# Mutating an antibody Fv against a rhodanese-like domain

The target is a rhodanese-like domain-containing protein from Cylindrospermopsis.

Target sequence: MSNLTAEASELIARLRWGQPALTIVDLRDRPTYNHHRITGAISIPLGNLAERAKSSIHQDRQIYVYGENDMHATQGANILESAGFRNVGIISGGLPAWKTFGGPTEGFKP

Starting Fv, with each chain numbered sequentially: VH: QVQLVQSGAEVKKPGASVKVSCKAFGYTFTNNIMHWVRQAPGQGLEWVGWIDPNDGSTRYAQKFQGRVTMTRDTSISTAYMELSRLRSDDTAVYYCAREPIFNFARMDSWGQGTMVTVSS VL: DIQMTQSPSSVSASVGDRVTIACQASQYINGFLNWYQQRPGKAPQLLIYAASNLHSGVPSRFSGSGSGTDFTLTINSLQPEDFATYYCQQYYSAPGTFGGGTKLEIK

Here is the predicted structure of the unmutated complex.
């Protein structure tokens, strides 16, 4: 199935509305995640993404992924789709785009 | 085919409550936000709120906070909007409208509308 | 709440004409604006999302433009079925407020 792409600005607007029931997955390595990340994102690097996602995320959940770049995010989305997750999208431009549009972040140096 | 079928017209007196239903067909009910929008006769559209059928969470426009309750029954793919302490200016057609997954705020399918008339 | 002002409130035009409808937000809303068409006696239908993107199945004679606070819906080569009221709606923040509508009457 083709990967859906979401603009960071639109997802930020959705969160401003308080719409529930979405999960943001950070595909980058744990040290990078710990340093700076989208607020509320969970850390699941590619290496064991399918197994860890299956154990912690409901297959019907809306999942947005981001990585080092959009190619990395596409890899993660494909893995999740192959693992049976039906509602997977990519945050276009990842954390840099998120910051550009003023999205909330957390970490050691937000 | 996506279809939203609403309950029939209601006539109410001031101070009463009304509960409008919206039954969903042709899509996974729990994966899509349901919006409610009303339209007074000869007037424009006014957003009332939304419900996420997955967990029942809601958000209401400030104007309706405290008077509106949105619920759902996932076993019959039906959303409900209840408006209490009705006033004459609540007279309107009330619509349910689906927001598809990943299509934030894009109400792409609407029910036929339910006329609620509040008269003394 | 973000107020949405539509102009004109009504317009009469002939089949084949080009019609432009304006929508202005009371504050910056980026491009988070939808356009809906409501034919008499019917529920609204999504026409354009994110200011400029045609919803699936919408004829190419419809187009949207704008960002920030000023937005435009254009209908090229007006058809009889385009007789309707058109509403803009911002979705930058809750509540998702609608404009007052523009009624398009065909001469």
């Amino acid at each position: 199935m083709s990967n859906l792409t979401a603009e960071a600005s639109e997802l930020i607007a959705r969160l401003r509305w308080g719409q529930p029931a979405l999960t943001i997955v950070d595909l980058r390595d744990r040290p990078t995640y710990n340093h700076h990340r989208i607020t509320g994102a969970i850390s699941i690097p590619l290496g064991n993404l399918a197994e860890r996602a299956k154990s912690s995320i409901h297959q019907d959940r809306q999942i947005y992924v981001y990585g080092e770049n959009d190619m990395h995010a596409t890899q993660g989305a494909n893995i999740l789709e192959s693992a049976g997750f039906r509602n997977v999208g990519i945050i276009s431009g990842g954390l840099p785009a998120w910051k550009t549009f003023g999205g909330p972040t957390e970490g050691f140096k937000p | 085919q996506v279809q939203l079928v609403q309950s029939g017209a209601e006539v109410k007196k001031p101070g009463a409550s009304v509960k409008v239903s919206c039954k969903a067909f042709g899509y996974t009910f729990t994966n899509n936000i349901m919006h409610w929008v009303r339209q007074a006769p000869g007037q424009g559209l006014e957003w009332v709120g939304w419900i996420d059928p997955n967990d029942g969470s809601t958000r209401y426009a400030q104007k309706f906070q405290g008077r509106v309750t949105m619920t759902r029954d996932t076993s019959i793919s039906t959303a409900y909007m209840e408006l209490s302490r009705l006033r004459s200016d609540d007279t309107a057609v009330y619509y349910c409208a689906r927001e598809p997954i990943f299509n934030f705020a894009r109400m792409d399918s609407w029910g036929q509308g339910t006329m609620v008339t509040v008269s003394s | 709440d973000i107020q949405m002002t539509q102009s004109p409130s009504s317009v009469s035009a002939s089949v084949g004409d080009r019609v432009t409808i304006a929508c202005q937000a009371s504050q910056y809303i980026n491009g988070f604006l939808n356009w809906y068409q409501q034919r008499p006696g019917k529920a609204p239908q999504l026409l354009i999302y994110a200011a400029s993107n045609l919803h699936s199945g919408v004829p190419s004679r419809f187009s949207g433009s704008g960002s920030g606070t000023d937005f435009t819906l254009t209908i090229n080569s007006l058809q009889p079925e385009d007789f309707a009221t058109y509403y803009c709606q911002q979705y930058y923040s809750a509540p998702g407020t609608f404009g007052g509508g523009t009624k398009l009457e065909i001469k």

Every structure and outcome described here is a computational prediction, and none has been measured.

1. The first candidate carries light Y92→L/S93→N in CDR-L3 and ranks about level with the starting design. Light Y92 lies against target R16 and hydrogen-bonds to it through the backbone, whereas leucine only brushes that area. Next door, asparagine trades the serine's backbone hydrogen bond to target W17 for a bond to R16, and heavy R59 also reaches the backbone of target R16. The gains and losses may cancel. The starting design remains the running best.

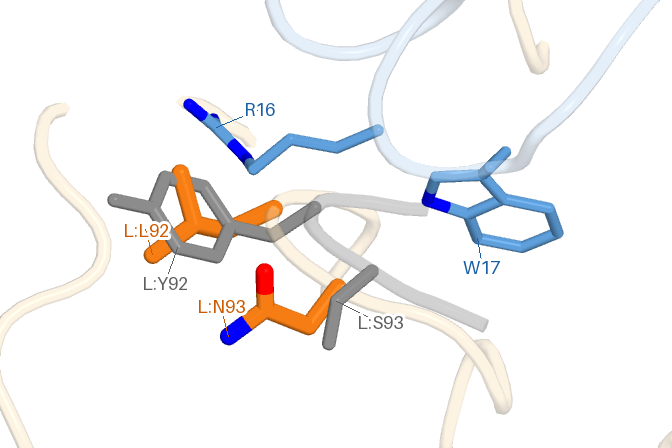
Light Y92→L/S93→N beside target R16 and W17, with old side chains in gray, new ones in orange and target residues in blue. Dashes in these pictures mark polar contacts in a single prediction; the description keeps to bonds found in a majority of the models.

2. With light Y92→E alone, predicted affinity is essentially unchanged. Glutamate forms a salt bridge with target R16 in place of the tyrosine's packing and backbone bond, and heavy R59 again picks up that arginine's backbone. A charge pair on a protein surface has to compete with water, which may be why it is worth no more than the contacts it replaces. The mutation is not kept.

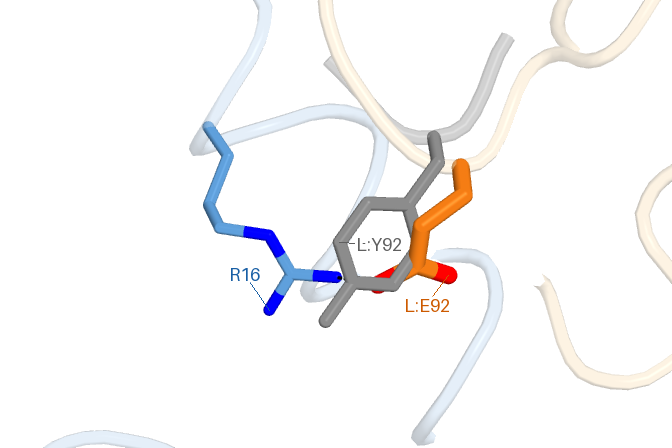
Light Y92→E with target R16.

3. Heavy N103→R, in CDR-H3, makes predicted affinity rise sharply. The asparagine has no stable contact with the target, while the longer arginine hydrogen-bonds to the backbone of target T5. Its positive charge may also suit the neighborhood of target E10. Elsewhere, heavy N31 gains a hydrogen bond to target N87, and light N30 and F32 settle against target F101, although light Y91 loses its bond to target E10. The benefit may therefore come from both a new anchor and a better fit across the two chains. This candidate becomes the running best.

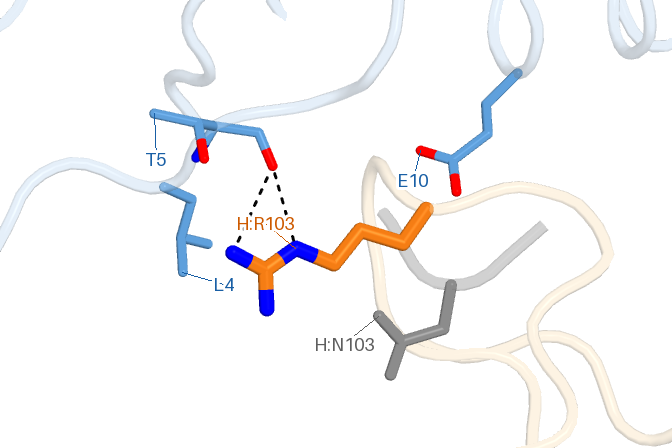
Heavy N103→R near target L4, T5 and E10.

4. Heavy F104→Y gives a far poorer predicted binder. In the running best, this CDR-H3 phenylalanine sits among target E10, A13, R14 and W17. With tyrosine, the Fv cannot be placed reliably on the target, so its new contacts are unknown. One possibility is that the site has no room or hydrogen-bond partner for the added hydroxyl. Phenylalanine stays.

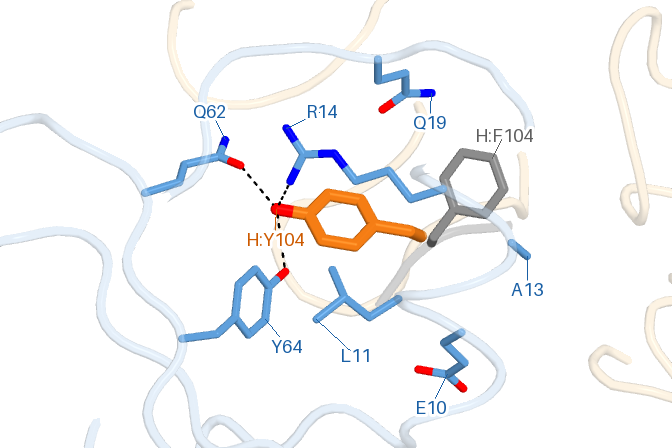
Heavy F104→Y with target residues including E10, A13, R14 and Q19.

5. The pair heavy D52→N/E99→A ranks higher than the running best. Neither acid, in CDR-H2 and CDR-H3 respectively, holds a steady contact in that design. The new heavy N52 rests against target Q19 and hydrogen-bonds to it, while heavy A99 remains unengaged. Heavy S57 also bonds to target Q19, and heavy R59 to the backbone of target R16. Heavy I101 exchanges target N87 for R14, and heavy F104 leaves target E10. An amide can both donate and accept hydrogen bonds, making it a natural partner for glutamine, and shedding unpaired charges may help too. Neither mutation is tested alone, so the credit belongs to the pair, and both are carried forward.

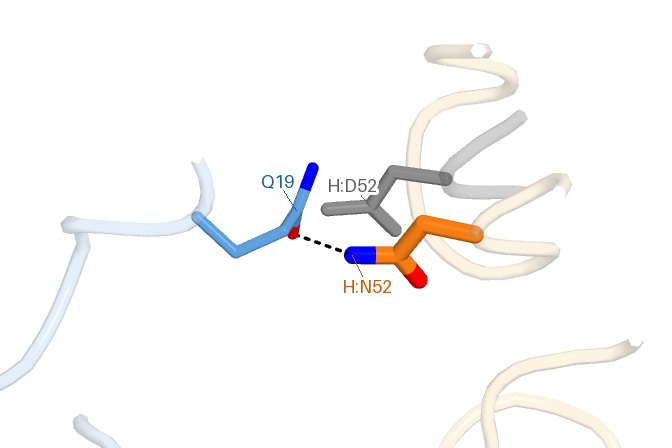
Heavy D52→N beside target Q19.

6. Predicted affinity falls steeply with light Y49→A/S93→G. Light Y49 is a framework residue that leans on target E7, a contact alanine does not maintain. At light 93, serine and glycine alike only graze the target. Light Y91 regains its bond to target E10, but heavy N52 and S57 both lose their hold on target Q19. Removing an aromatic support or making CDR-L3 more flexible could shift the whole Fv, and this candidate cannot separate the two. Both mutations are dropped.

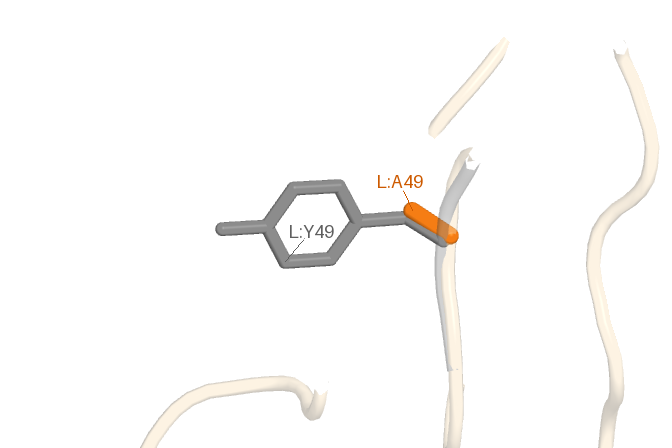
Light Y49→A, with the old binder overlaid on the new pose and no target residue near enough to draw.

7. Heavy R59→D/R103→K ranks far lower. Heavy R59, in CDR-H2, hydrogen-bonds to the backbone of target R16 and W17, whereas aspartate, short and unable to donate such bonds, hardly reaches W17. Heavy R103 lies along target L4, A6 and E10 and bonds to the T5 backbone, but lysine makes only glancing contact with T5 and E10. Some packing on target Q19 and I63 also goes. Positive charge alone does not seem to reproduce the contacts at heavy 103, though either mutation could drive the fall. Both arginines stay.

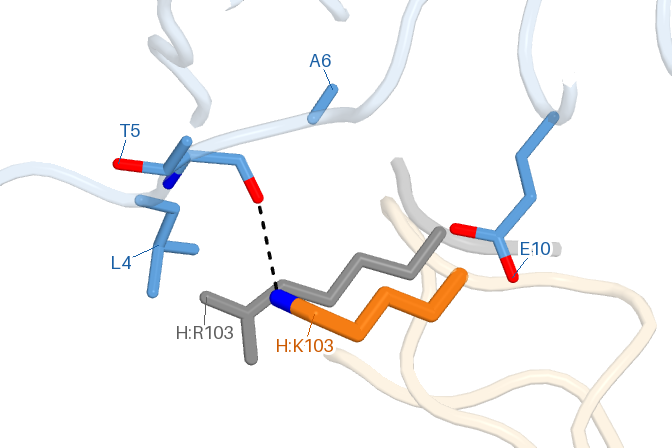
Heavy R103→K with target L4, T5, A6 and E10.

8. Heavy F104→Y returns, now on the design carrying heavy N52 and A99, and predicted affinity falls. This time the contacts can be read: tyrosine keeps the ring's packing with target R14 and W17 but loses Q19. Heavy N52 also stops packing against target Q19, and heavy R59 loses its bond to the target R16 backbone. Tyrosine fares worse in both backgrounds, suggesting that the site prefers a ring without the hydroxyl. The running best is unchanged.

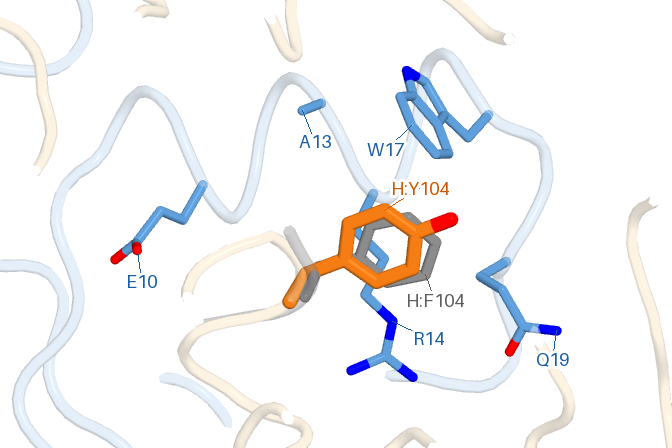
Heavy F104→Y among target E10, A13, R14, W17 and Q19.

9. Heavy S57→D, in CDR-H2, leaves the ranking about where it is. Aspartate hydrogen-bonds to target Q19 as serine does, while the bond from heavy R59 to the target R16 backbone disappears. Either small polar side chain appears able to serve the glutamine, with no evident advantage from the charge. Serine is retained.

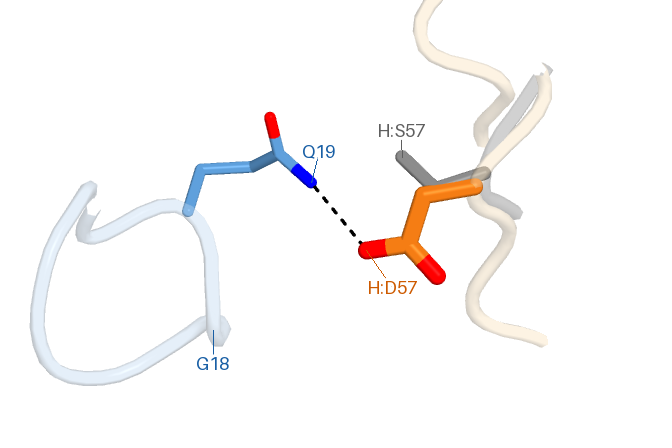
Heavy S57→D next to target G18 and Q19.

10. Combining heavy F104→T/light N30→W yields a much poorer predicted binder. Beforehand, heavy F104 nestles against target R14, W17 and Q19, while light N30, in CDR-L1, bonds to the backbone of target T100 and touches target F101. The mutant has no dependable modelled pose, so contacts cannot explain the result. Threonine may leave a gap and tryptophan may crowd its site, but the blame cannot be divided. Neither is kept.

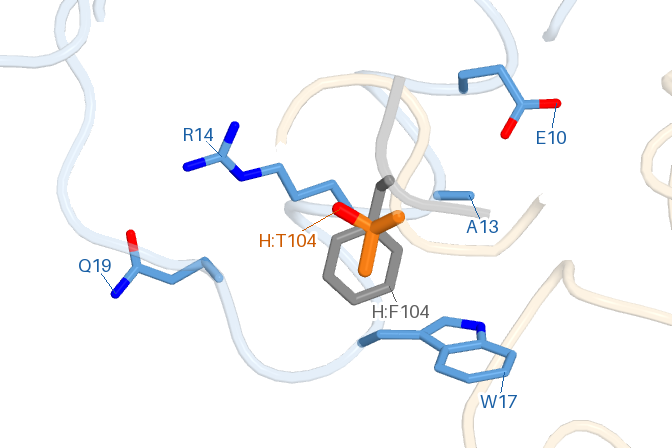
Heavy F104→T with target E10, A13, R14, W17 and Q19.

11. On its own, light N30→L ranks far below the running best. Leucine is close to asparagine in size, but its side chain cannot hydrogen-bond to the target T100 backbone, and it only skims target F101. Across the interface, heavy W50 and N52 lose their contacts with target Q19. The polar contact at light 30 may thus help set the orientation of the entire Fv. Asparagine stays.

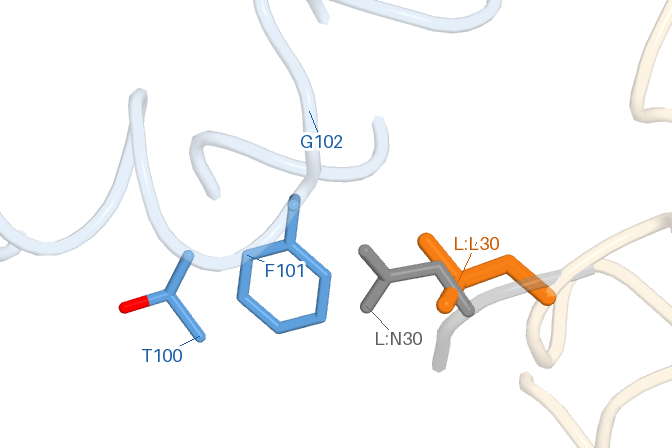
Light N30→L near target T100, F101 and G102.

12. With heavy R103→T/light Y92→Q, predicted affinity falls. Threonine still meets target A6 and E10 but gives up L4 and the bond to the T5 backbone, which heavy R106 takes over. Glutamine at light 92 keeps only faint contact with target R16 and W17. Earlier replacements of light Y92 make little difference, so the lost arginine is the likelier cause, though it is not isolated here. The pair is set aside.

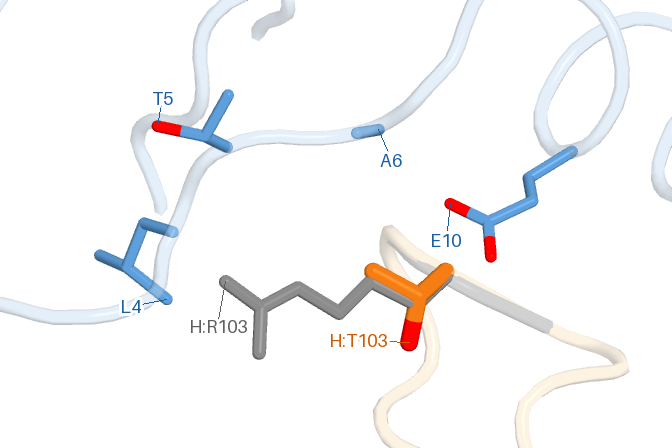
Heavy R103→T alongside target L4, T5, A6 and E10.

13. Light S93→E is neither a better nor a poorer predicted binder. Glutamate, like serine, only brushes target W17, and no other contacts change. The added length and charge seem to find nothing to engage, and the running best stands.

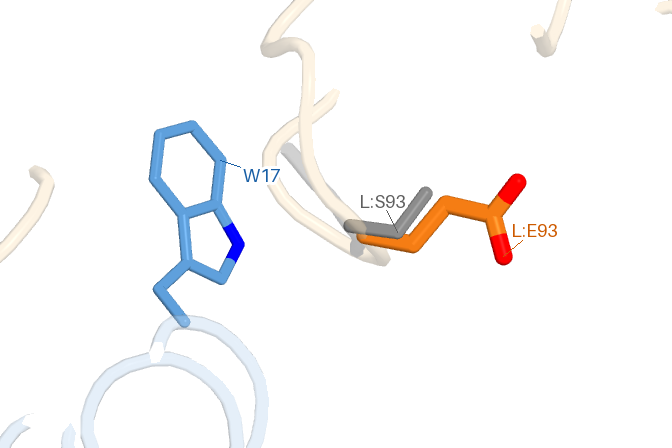
Light S93→E beside target W17.

14. The shorter acid, light S93→D, ranks about the same as the running best. Where serine just grazes target W17, aspartate forms a salt bridge with target R16. As with glutamate at light 92, pairing with this arginine brings no clear predicted gain, perhaps because the cost of stripping water from the charges offsets their attraction. Serine remains.

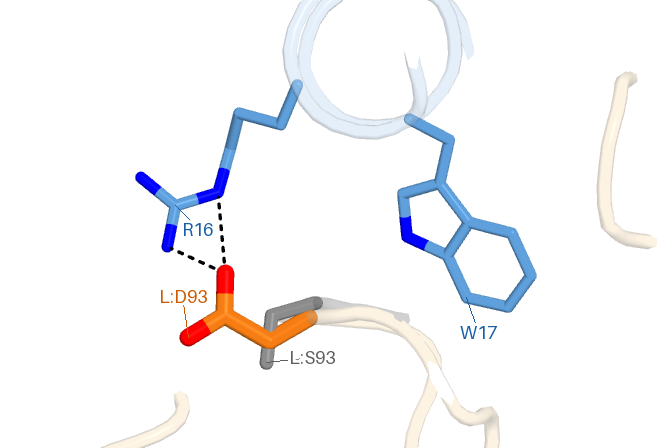
Light S93→D with target R16 and W17.

15. Heavy F102→G, in CDR-H3, brings a large fall in predicted affinity. The phenylalanine fills a site formed by target L4, Q62, I63, Y64, N87, V88 and G89, mostly strand residues. Glycine preserves the backbone hydrogen bond to target Y64 but none of the packing. Heavy R59, heavy F104 and light A50 also lose contacts, with target R16, Q19 and E7 respectively. The ring appears to be a major anchor, and glycine's flexibility may add to the loss. The mutation is discarded.

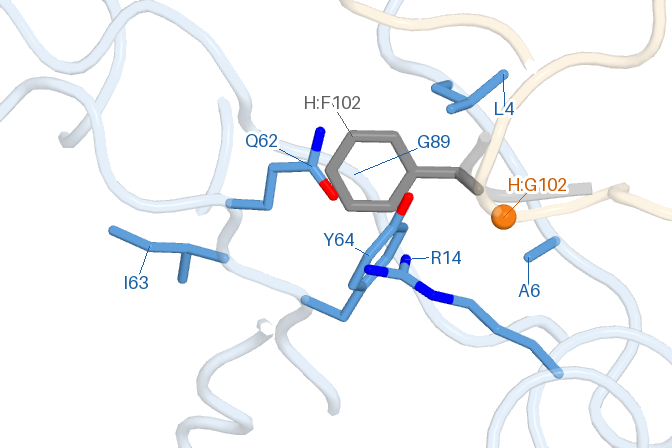
Heavy F102→G with target residues including L4, Q62, I63, Y64 and G89.

The best design overall is candidate 5, which carries heavy D52→N/E99→A/N103→R and an unchanged light chain. It ranks far higher than the starting design, and its interface is predicted with confidence.

Final sequence: VH: QVQLVQSGAEVKKPGASVKVSCKAFGYTFTNNIMHWVRQAPGQGLEWVGWINPNDGSTRYAQKFQGRVTMTRDTSISTAYMELSRLRSDDTAVYYCARAPIFRFARMDSWGQGTMVTVSS VL: DIQMTQSPSSVSASVGDRVTIACQASQYINGFLNWYQQRPGKAPQLLIYAASNLHSGVPSRFSGSGSGTDFTLTINSLQPEDFATYYCQQYYSAPGTFGGGTKLEIK

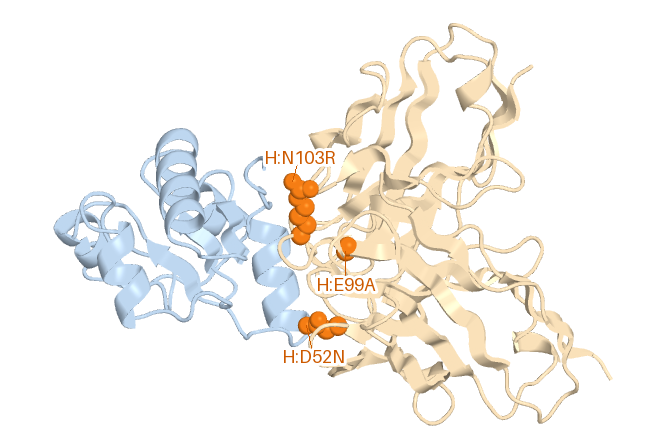
The whole final complex, with the target in pale blue, the binder in pale orange and side chains that differ from the start as orange spheres.

Against this target, the predictions favor a CDR-H3 with phenylalanine at heavy 102 to fill the site around target Y64, and another at heavy 104 against target R14 and W17. Between them, they favor arginine at heavy 103 to reach the target T5 backbone, while heavy R106 pairs with target E10. In CDR-H2, small polar residues at heavy 52 and 57 suit target Q19, with asparagine at heavy 52 favored together with alanine at heavy 99. Heavy W47, heavy W50 and light A94 surround target W17, and heavy R59 donates hydrogen bonds to the backbone there. On the light chain, the modelled interface uses an amide at 30 for the target T100 backbone, the rings of F32 and Y91 along the helix around target A13, and Y49 against target E7.

The predictions argue against removing the ring at heavy 102, adding a hydroxyl at heavy 104 or putting leucine at light 30. Replacing heavy R59, heavy R103 or light Y49 also looks risky, though those losses come from paired mutations. Light 92 and 93 accept several side chains, but a salt bridge from either to target R16 offers no clear predicted benefit.